# Mutating a minibinder against a NifU N-terminal domain protein

The starting design is a minibinder of 63 residues, with three helices and a loop joining the first two. How it sits on its target is uncertain, because the modelling gives it no reliable placement. The target is a NIF system FeS cluster assembly NifU N-terminal domain-containing protein from Nevskiaceae, possibly just one domain of it.

Target sequence: MSAPNAYGYPGPIWARFSAPTHVGDLDRPQGRLLLVEVGSPSAKSLLRLQLDLVDGGVAAARFKAYGCPTTIAVGEWLAAWLEHNTVARWPDLHAMQIREALEIPDDRAHCALMGEDAVRALHQQVAA

Starting design: SREILEELAELVVERMRRRGIPLALFSPREDGITIAEEIFERAGVDIYSAPREERRRIIEEAI

All structures and binding effects described here are predicted by computation, and none has been measured in a laboratory. Every mutation is in the binder, and each variant is made from, and compared with, the best design so far.

## The binder's second helix and the loop before it

Will the target be bound less tightly after I39R+R42F, which replaces two second-helix residues with no established contacts? Yes, less tightly, according to the prediction. The mutations trade a hydrophobic side chain for a charged one and the reverse, but neither design has a trustworthy placement, so contacts cannot explain the loss.

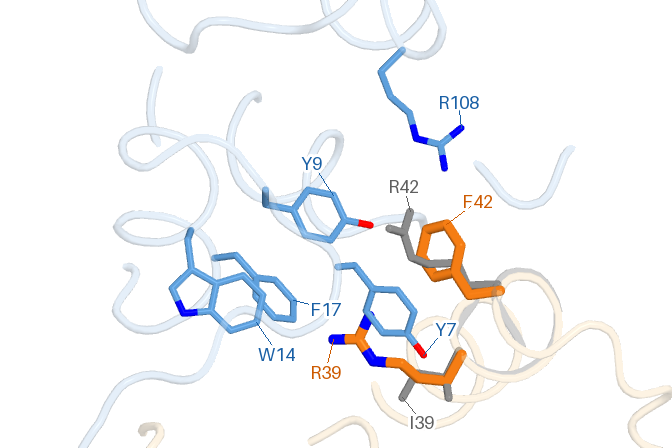
I39R+R42F near target Tyr7, Tyr9, Trp14, Phe17 and Arg108, with the old binder laid onto the new pose, old side chains gray, new ones orange and target residues blue. Here and below, any dashes link polar atoms that lie close in one sampled model; a bond that most other predictions lack is treated as absent in the text.

Binder Ala24 in the loop and Thr34 in the second helix also lack known partners. Before A24G+T34N goes on the order sheet, does it hurt binding? Yes, predicted binding suffers. Glycine loosens a backbone and asparagine is a poor helix former, but with the placement still unsettled, these are only possible causes.

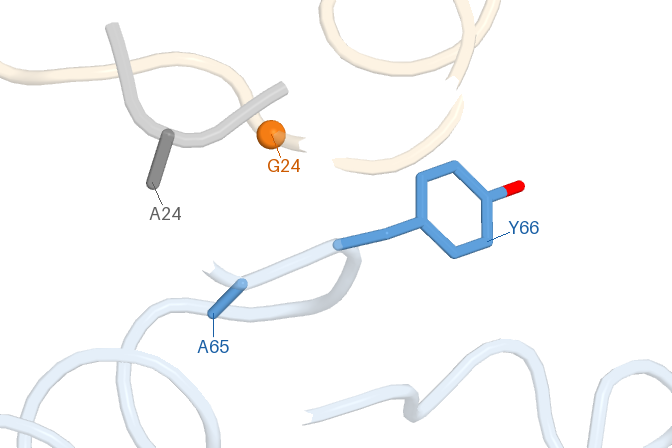
A24G near target Ala65 and Tyr66, with the old binder laid onto the new pose.

Is D31V+T34Y, at two second-helix positions with undefined contacts, positive, negative or null for affinity? Negative, most likely, in the computed comparison. The variant loses a negative charge and gains an aromatic ring, yet finds no clear seat on the target, so the reason stays open.

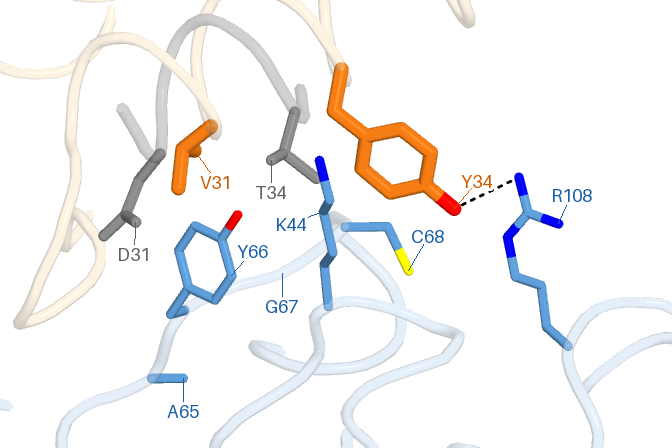
D31V+T34Y with target Lys44, Tyr66, Gly67, Cys68 and Arg108.

Does the L23W variant, which enlarges a loop leucine with no assigned partner, bind less well than the best design so far? Yes, it is predicted to bind less well. No dependable contacts are available to say why, and the starting design stays.

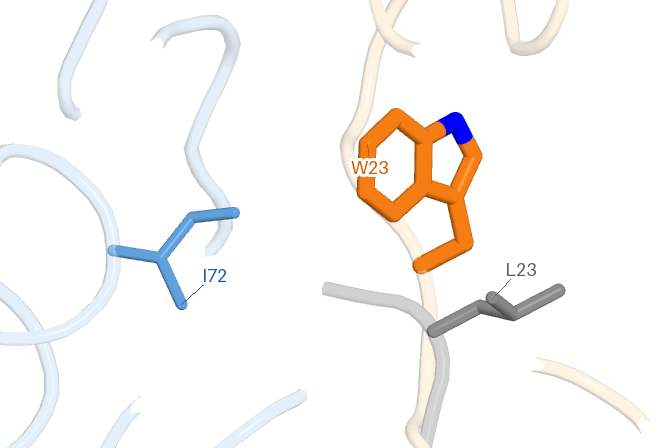
L23W with target Ile72.

Binder Glu38, in the second helix, likewise has no contacts that can be trusted. Will the target be bound less tightly after E38D? No, far more tightly in the prediction, and E38D is carried forward.

The binder now takes a definite position. Its Asp38 forms a hydrogen bond with target Tyr9 and a salt bridge with target Arg108, and rests against the target's Tyr9, Cys68 and Pro69. Aspartate has the same charge as glutamate but is one methylene group shorter and less flexible. It probably reaches these partners at a distance that lets the rest of the helix settle.

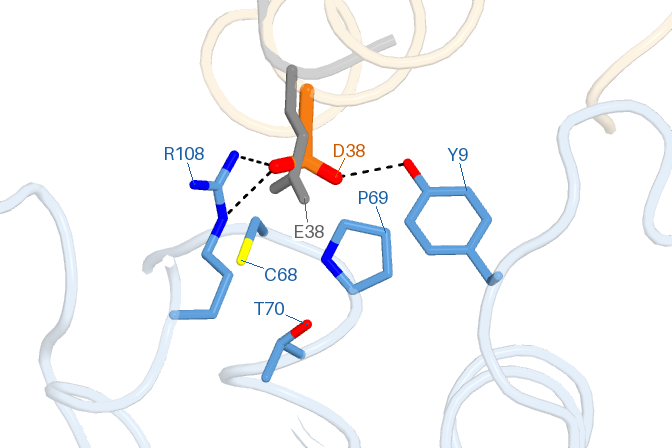
E38D with target Tyr9, Cys68, Pro69, Thr70 and Arg108.

In this arrangement binder Asp31 lies against target Tyr66, while binder Asp38 holds target Tyr9 and Arg108. Before D31L+D38E is ordered, does it hurt binding? Yes, modelled binding suffers greatly, and the placement becomes uncertain again. Undoing E38D is an obvious suspect, although this pair cannot separate the two mutations.

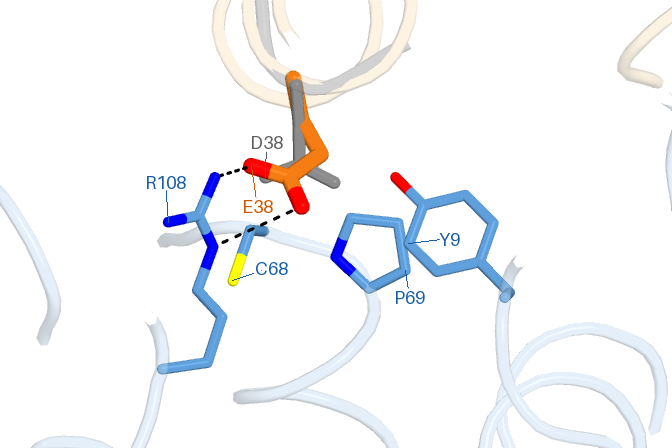
D38E with target Tyr9, Cys68, Pro69 and Arg108.

D38E+E61A changes the same aspartate along with Glu61, a third-helix residue that hydrogen bonds to target Tyr7. Is it positive, negative or null for affinity? Strongly negative, the prediction says. Again the binder has no reliable position. The return of glutamate at position 38 is the likely common cause, though losing the bond to target Tyr7 may add to it.

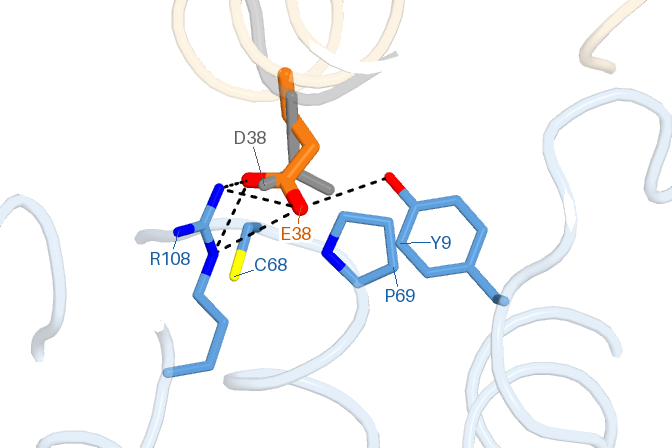
D38E, from D38E+E61A, beside target Tyr9, Cys68, Pro69 and Arg108.

## Along the target strand from Phe63 to Tyr66

Does the D31T variant, which replaces the aspartate lying against target Tyr66, bind less well than the best design so far? Yes, less well, as computed. Binder Thr31 only grazes target Tyr66 and Gly67, and binder Glu30 now leans on that tyrosine. The new contact apparently does not make up for the looser fit at position 31.

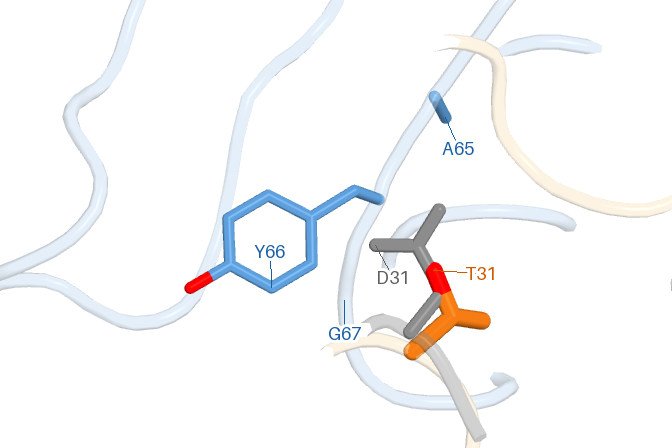
D31T with target Ala65, Tyr66 and Gly67.

Binder Ala24 nestles against target Val23 and Phe63, and its backbone hydrogen bonds to that of target Ala65. Will the target be bound less tightly after A24S? No, about equally tightly in the model. Serine keeps all these contacts, probably because it is nearly as small and the hydrogen bond needs only main-chain atoms. With nothing gained, alanine stays.

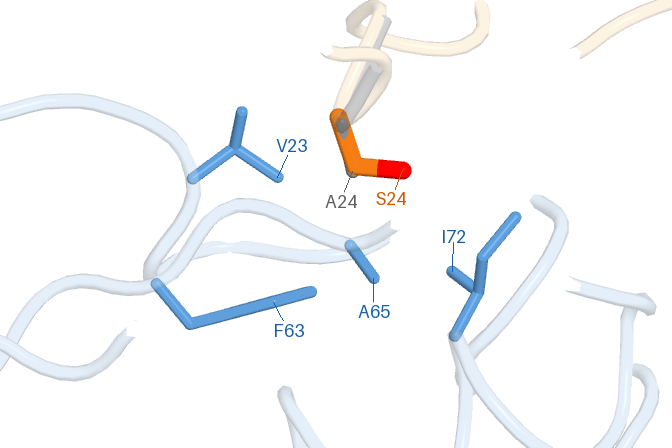
A24S with target Val23, Phe63, Ala65 and Ile72.

Binder Asp31 and Thr34 touch target Tyr66 and Gly67, respectively. Before D31L+T34E joins an order, does it hurt binding? Yes, predicted binding suffers badly. Binder Leu31 merely brushes target Tyr66, Gly67 and Ile72, while binder Glu34 meets that tyrosine. In the binder's loop, Leu25 gains contact with target Lys64, but Ala24 loses target Val23, Phe63 and the backbone bond to Ala65. That disturbance may account for the loss.

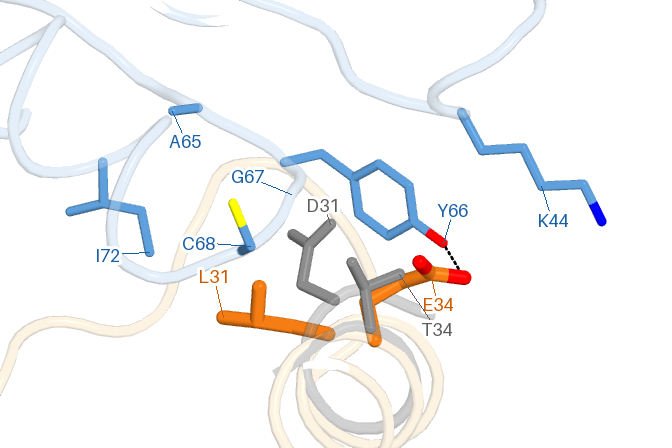
D31L+T34E with target Lys44, Tyr66, Gly67, Cys68 and Ile72.

Is D31L alone, replacing the aspartate beside target Tyr66, positive, negative or null for affinity? Strongly negative, by the prediction. The leucine again makes only glancing contact, and binder Ala24 loses the same partners, even as binder Leu25 meets target Lys64 and bonds to the backbone of target Ala65. D31L is therefore enough to rearrange the loop. The shifted pairing with the strand seems a poor substitute for the original.

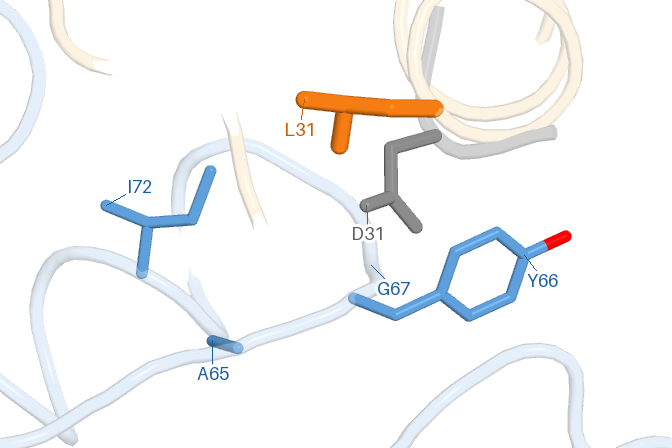
D31L with target Ala65, Tyr66, Gly67 and Ile72.

Binder Phe26, in the loop, lies across target Arg48, Lys64, Ala65 and Tyr66. Does the F26L variant bind less well than the best design so far? No, it is predicted to bind better, and F26L is kept alongside E38D.

Leucine touches the same residues and adds a main-chain hydrogen bond with target Ala65, while binder Glu30 comes against target Tyr66. The smaller side chain probably lets the loop approach the strand closely enough for this bond while still covering the surface.

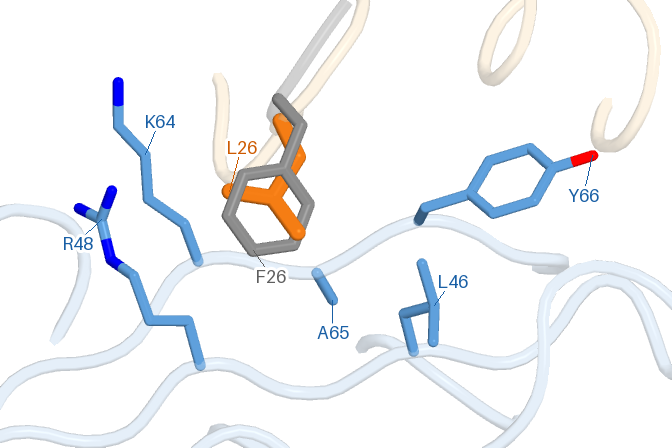
F26L with target Leu46, Arg48, Lys64, Ala65 and Tyr66.

## Around target Gly67 and Cys68

Binder Asp31 now touches target Tyr66 and hydrogen bonds to the backbone of target Gly67, while binder Thr34 meets target Lys44, Gly67 and Cys68. Will the target be bound less tightly after D31T+T34I? No, more tightly in the prediction, and both mutations are carried forward.

Binder Thr31 keeps the tyrosine contact but not the hydrogen bond. Binder Ile34 retains the old threonine's partners and also reaches target Tyr66. Since D31T alone is unfavorable in an earlier design, the larger nonpolar surface of isoleucine is a plausible source of the gain. However, T34I is not tested alone here, and F26L has arrived in the meantime, so the credit belongs to the pair.

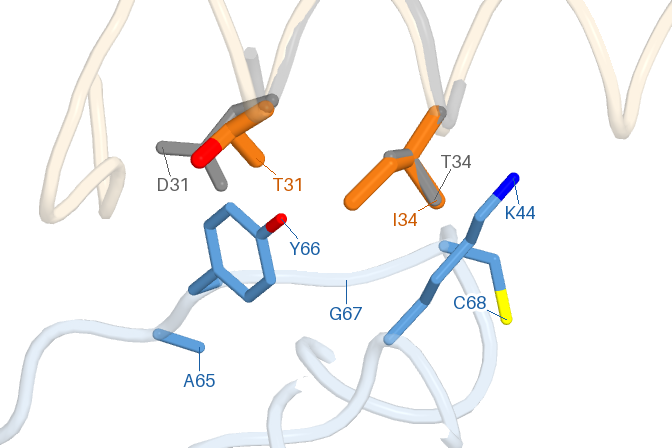
D31T+T34I with target Lys44, Ala65, Tyr66, Gly67 and Cys68.

I34Y+E61I replaces that isoleucine and binder Glu61, which both touches and hydrogen bonds to target Tyr7. Is it positive, negative or null for affinity? Negative, most likely, as modelled. Binder Tyr34 hydrogen bonds to target Tyr66 but loses target Cys68, and binder Ile61 touches target Tyr7 without the bond. Fresh contacts appear elsewhere, including binder Ile35 with target Cys68, but seem not to compensate. Either mutation could be responsible.

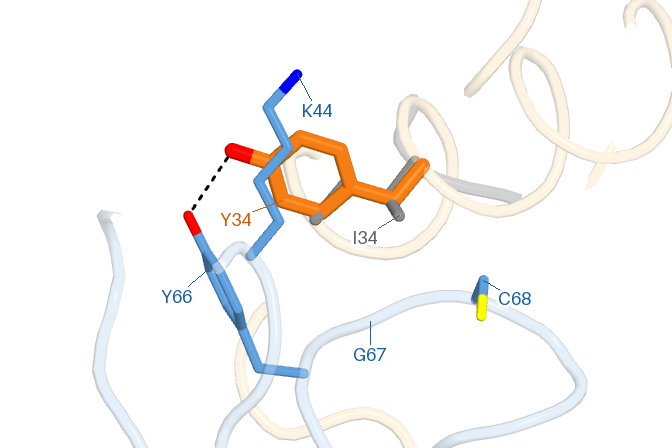
I34Y with target Lys44, Tyr66, Gly67 and Cys68.

Binder Asp38 bonds to target Tyr9 and Arg108 and sits against target Cys68 and Pro69. Does the D38E variant bind less well than the best design so far? Yes, far less well in the prediction.

Glutamate keeps the hydrogen bond and salt bridge but leaves target Pro69. Binder Glu41 also loses its own salt bridge to target Arg108, and binder Glu61 no longer rests on target Tyr7. The extra length probably displaces the helix, which suggests that reach matters here even when the charge is unchanged.

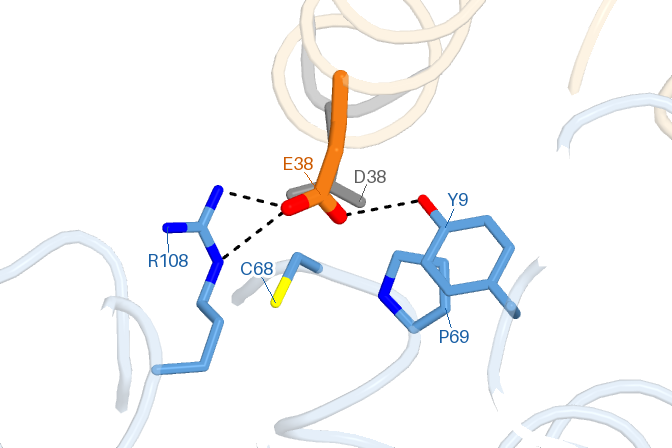
D38E among target Tyr9, Cys68, Pro69 and Arg108.

## The binder's loop and its flanking helices

Binder Ala24 holds target Val23, Phe63 and Ala65, while second-helix Glu41 pairs with target Arg108 close to the like charge of target Asp107. Before A24L+E41Y goes on the order sheet, does it hurt binding? Yes, computed binding suffers greatly.

Binder Leu24 only skims target Lys64 and Ala65, without the backbone bond. Binder Tyr41 touches and hydrogen bonds to target Asp107, but the salt bridge is gone. Leucine may be too large for the alanine's niche, though the lost charge pair could matter too.

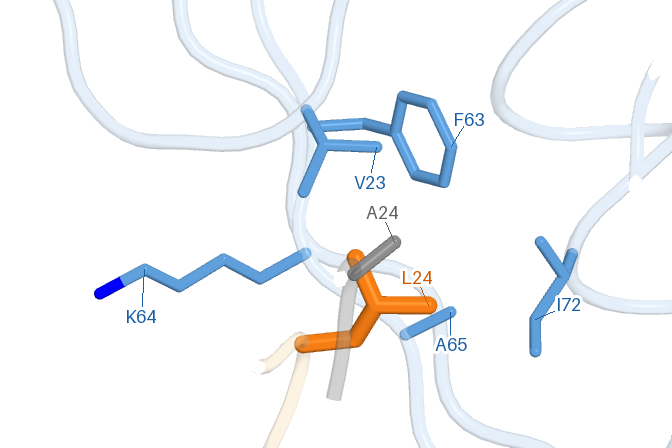
A24L with target Val23, Phe63, Lys64, Ala65 and Ile72.

L26F+I34A changes the leucine paired with target Ala65 and the isoleucine covering target Lys44 and Tyr66 through Cys68. Is it positive, negative or null for affinity? Strongly negative, the model indicates. Binder Phe26 reaches target Leu46 but loses the backbone bond, and binder Ala34 touches only target Gly67. Both losses plausibly contribute, despite gains elsewhere such as a main-chain bond between binder Glu61 and target Ala6.

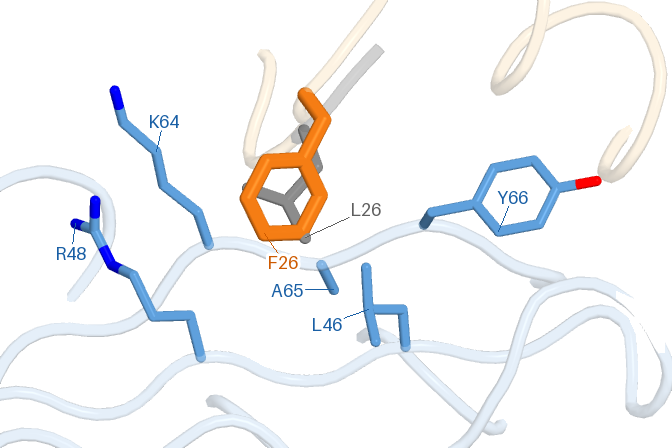
L26F with target Leu46, Arg48, Lys64, Ala65 and Tyr66.

Binder Arg19, in the first helix, rests on target Ala3. Does the R19Y variant bind less well than the best design so far? Yes, it is expected to bind far less well. The tyrosine finds no lasting partner. Binder Ala24 loses target Phe63 and its bond to target Ala65, and binder Leu26 leaves target Arg48. The cost probably comes from this shift in the neighboring loop, beyond the arginine's own modest contact.

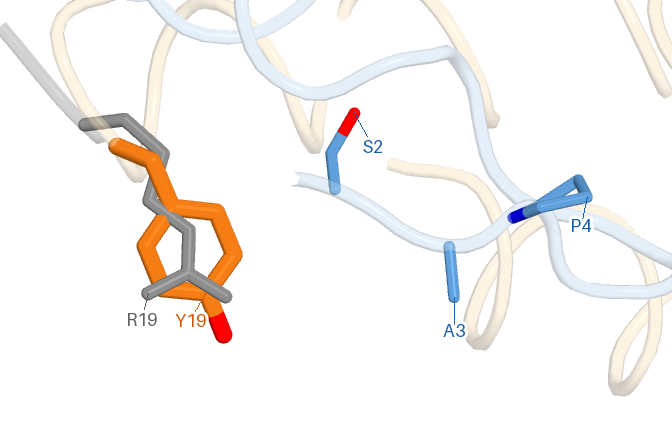
R19Y with target Ser2, Ala3 and Pro4.

Binder Pro22, in the loop, sits against target Pro20 and Val23, and second-helix Ile35 against target Phe17 and Pro69. Will the target be bound less tightly after P22F+I35L? Yes, far less tightly in the prediction.

Binder Phe22 hardly reaches target Val23, whereas binder Leu35 keeps its partners and adds target Cys68. The binder's Arg19, Leu26 and Thr31 also lose contacts. Proline's rigidity may help shape the loop, but the two mutations cannot be judged separately.

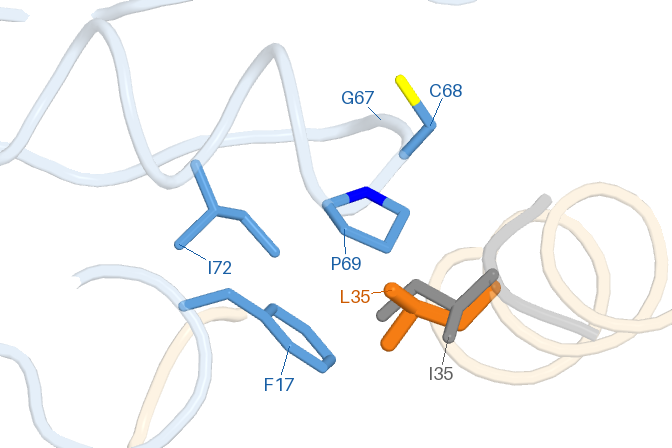
I35L with target Phe17, Gly67, Cys68, Pro69 and Ile72.

## The whole interface

The best design overall carries F26L+D31T+T34I+E38D. It has a confidently modelled interface and is predicted to bind far better than the starting design.

Final sequence: SREILEELAELVVERMRRRGIPLALLSPRETGIIIAEDIFERAGVDIYSAPREERRRIIEEAI

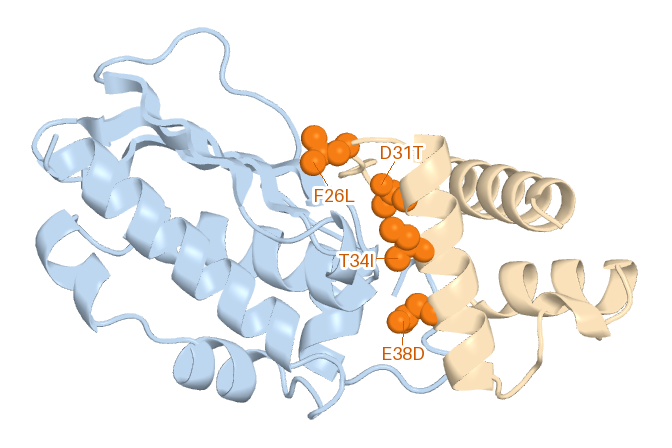
The final complex, with the target pale blue, the binder pale orange and side chains that differ from the start as orange spheres.

The predictions most clearly favor a short acidic side chain, aspartate, at binder position 38, facing target Tyr9 and Arg108. They also favor a loop that pairs its backbone with target Ala65, with a small alanine or serine at binder position 24 and leucine at 26. Beside target Tyr66, they favor binder Thr31 and Ile34 as a pair.

Around these positions, the favored design retains binder Arg19 and Pro22 near the start of the loop, hydrophobic Ile35 against target Phe17 and Pro69, and acidic Glu37 and Glu41 opposite target Lys44 and Arg108. The binder's Ile39, Ala43, Ile58, Glu61 and Ala62 gather around target Tyr7. Of these supporting residues, only Arg19 is tested alone.

The predictions argue against glutamate at binder position 38, leucine at 31, phenylalanine at 26 and tyrosine at 19. Less certainly, they disfavor bulky residues at 22 and 24, and alanine or tyrosine at 34. Overall, they favor side chains that fit closely while leaving the loop's backbone bonds to the target in place.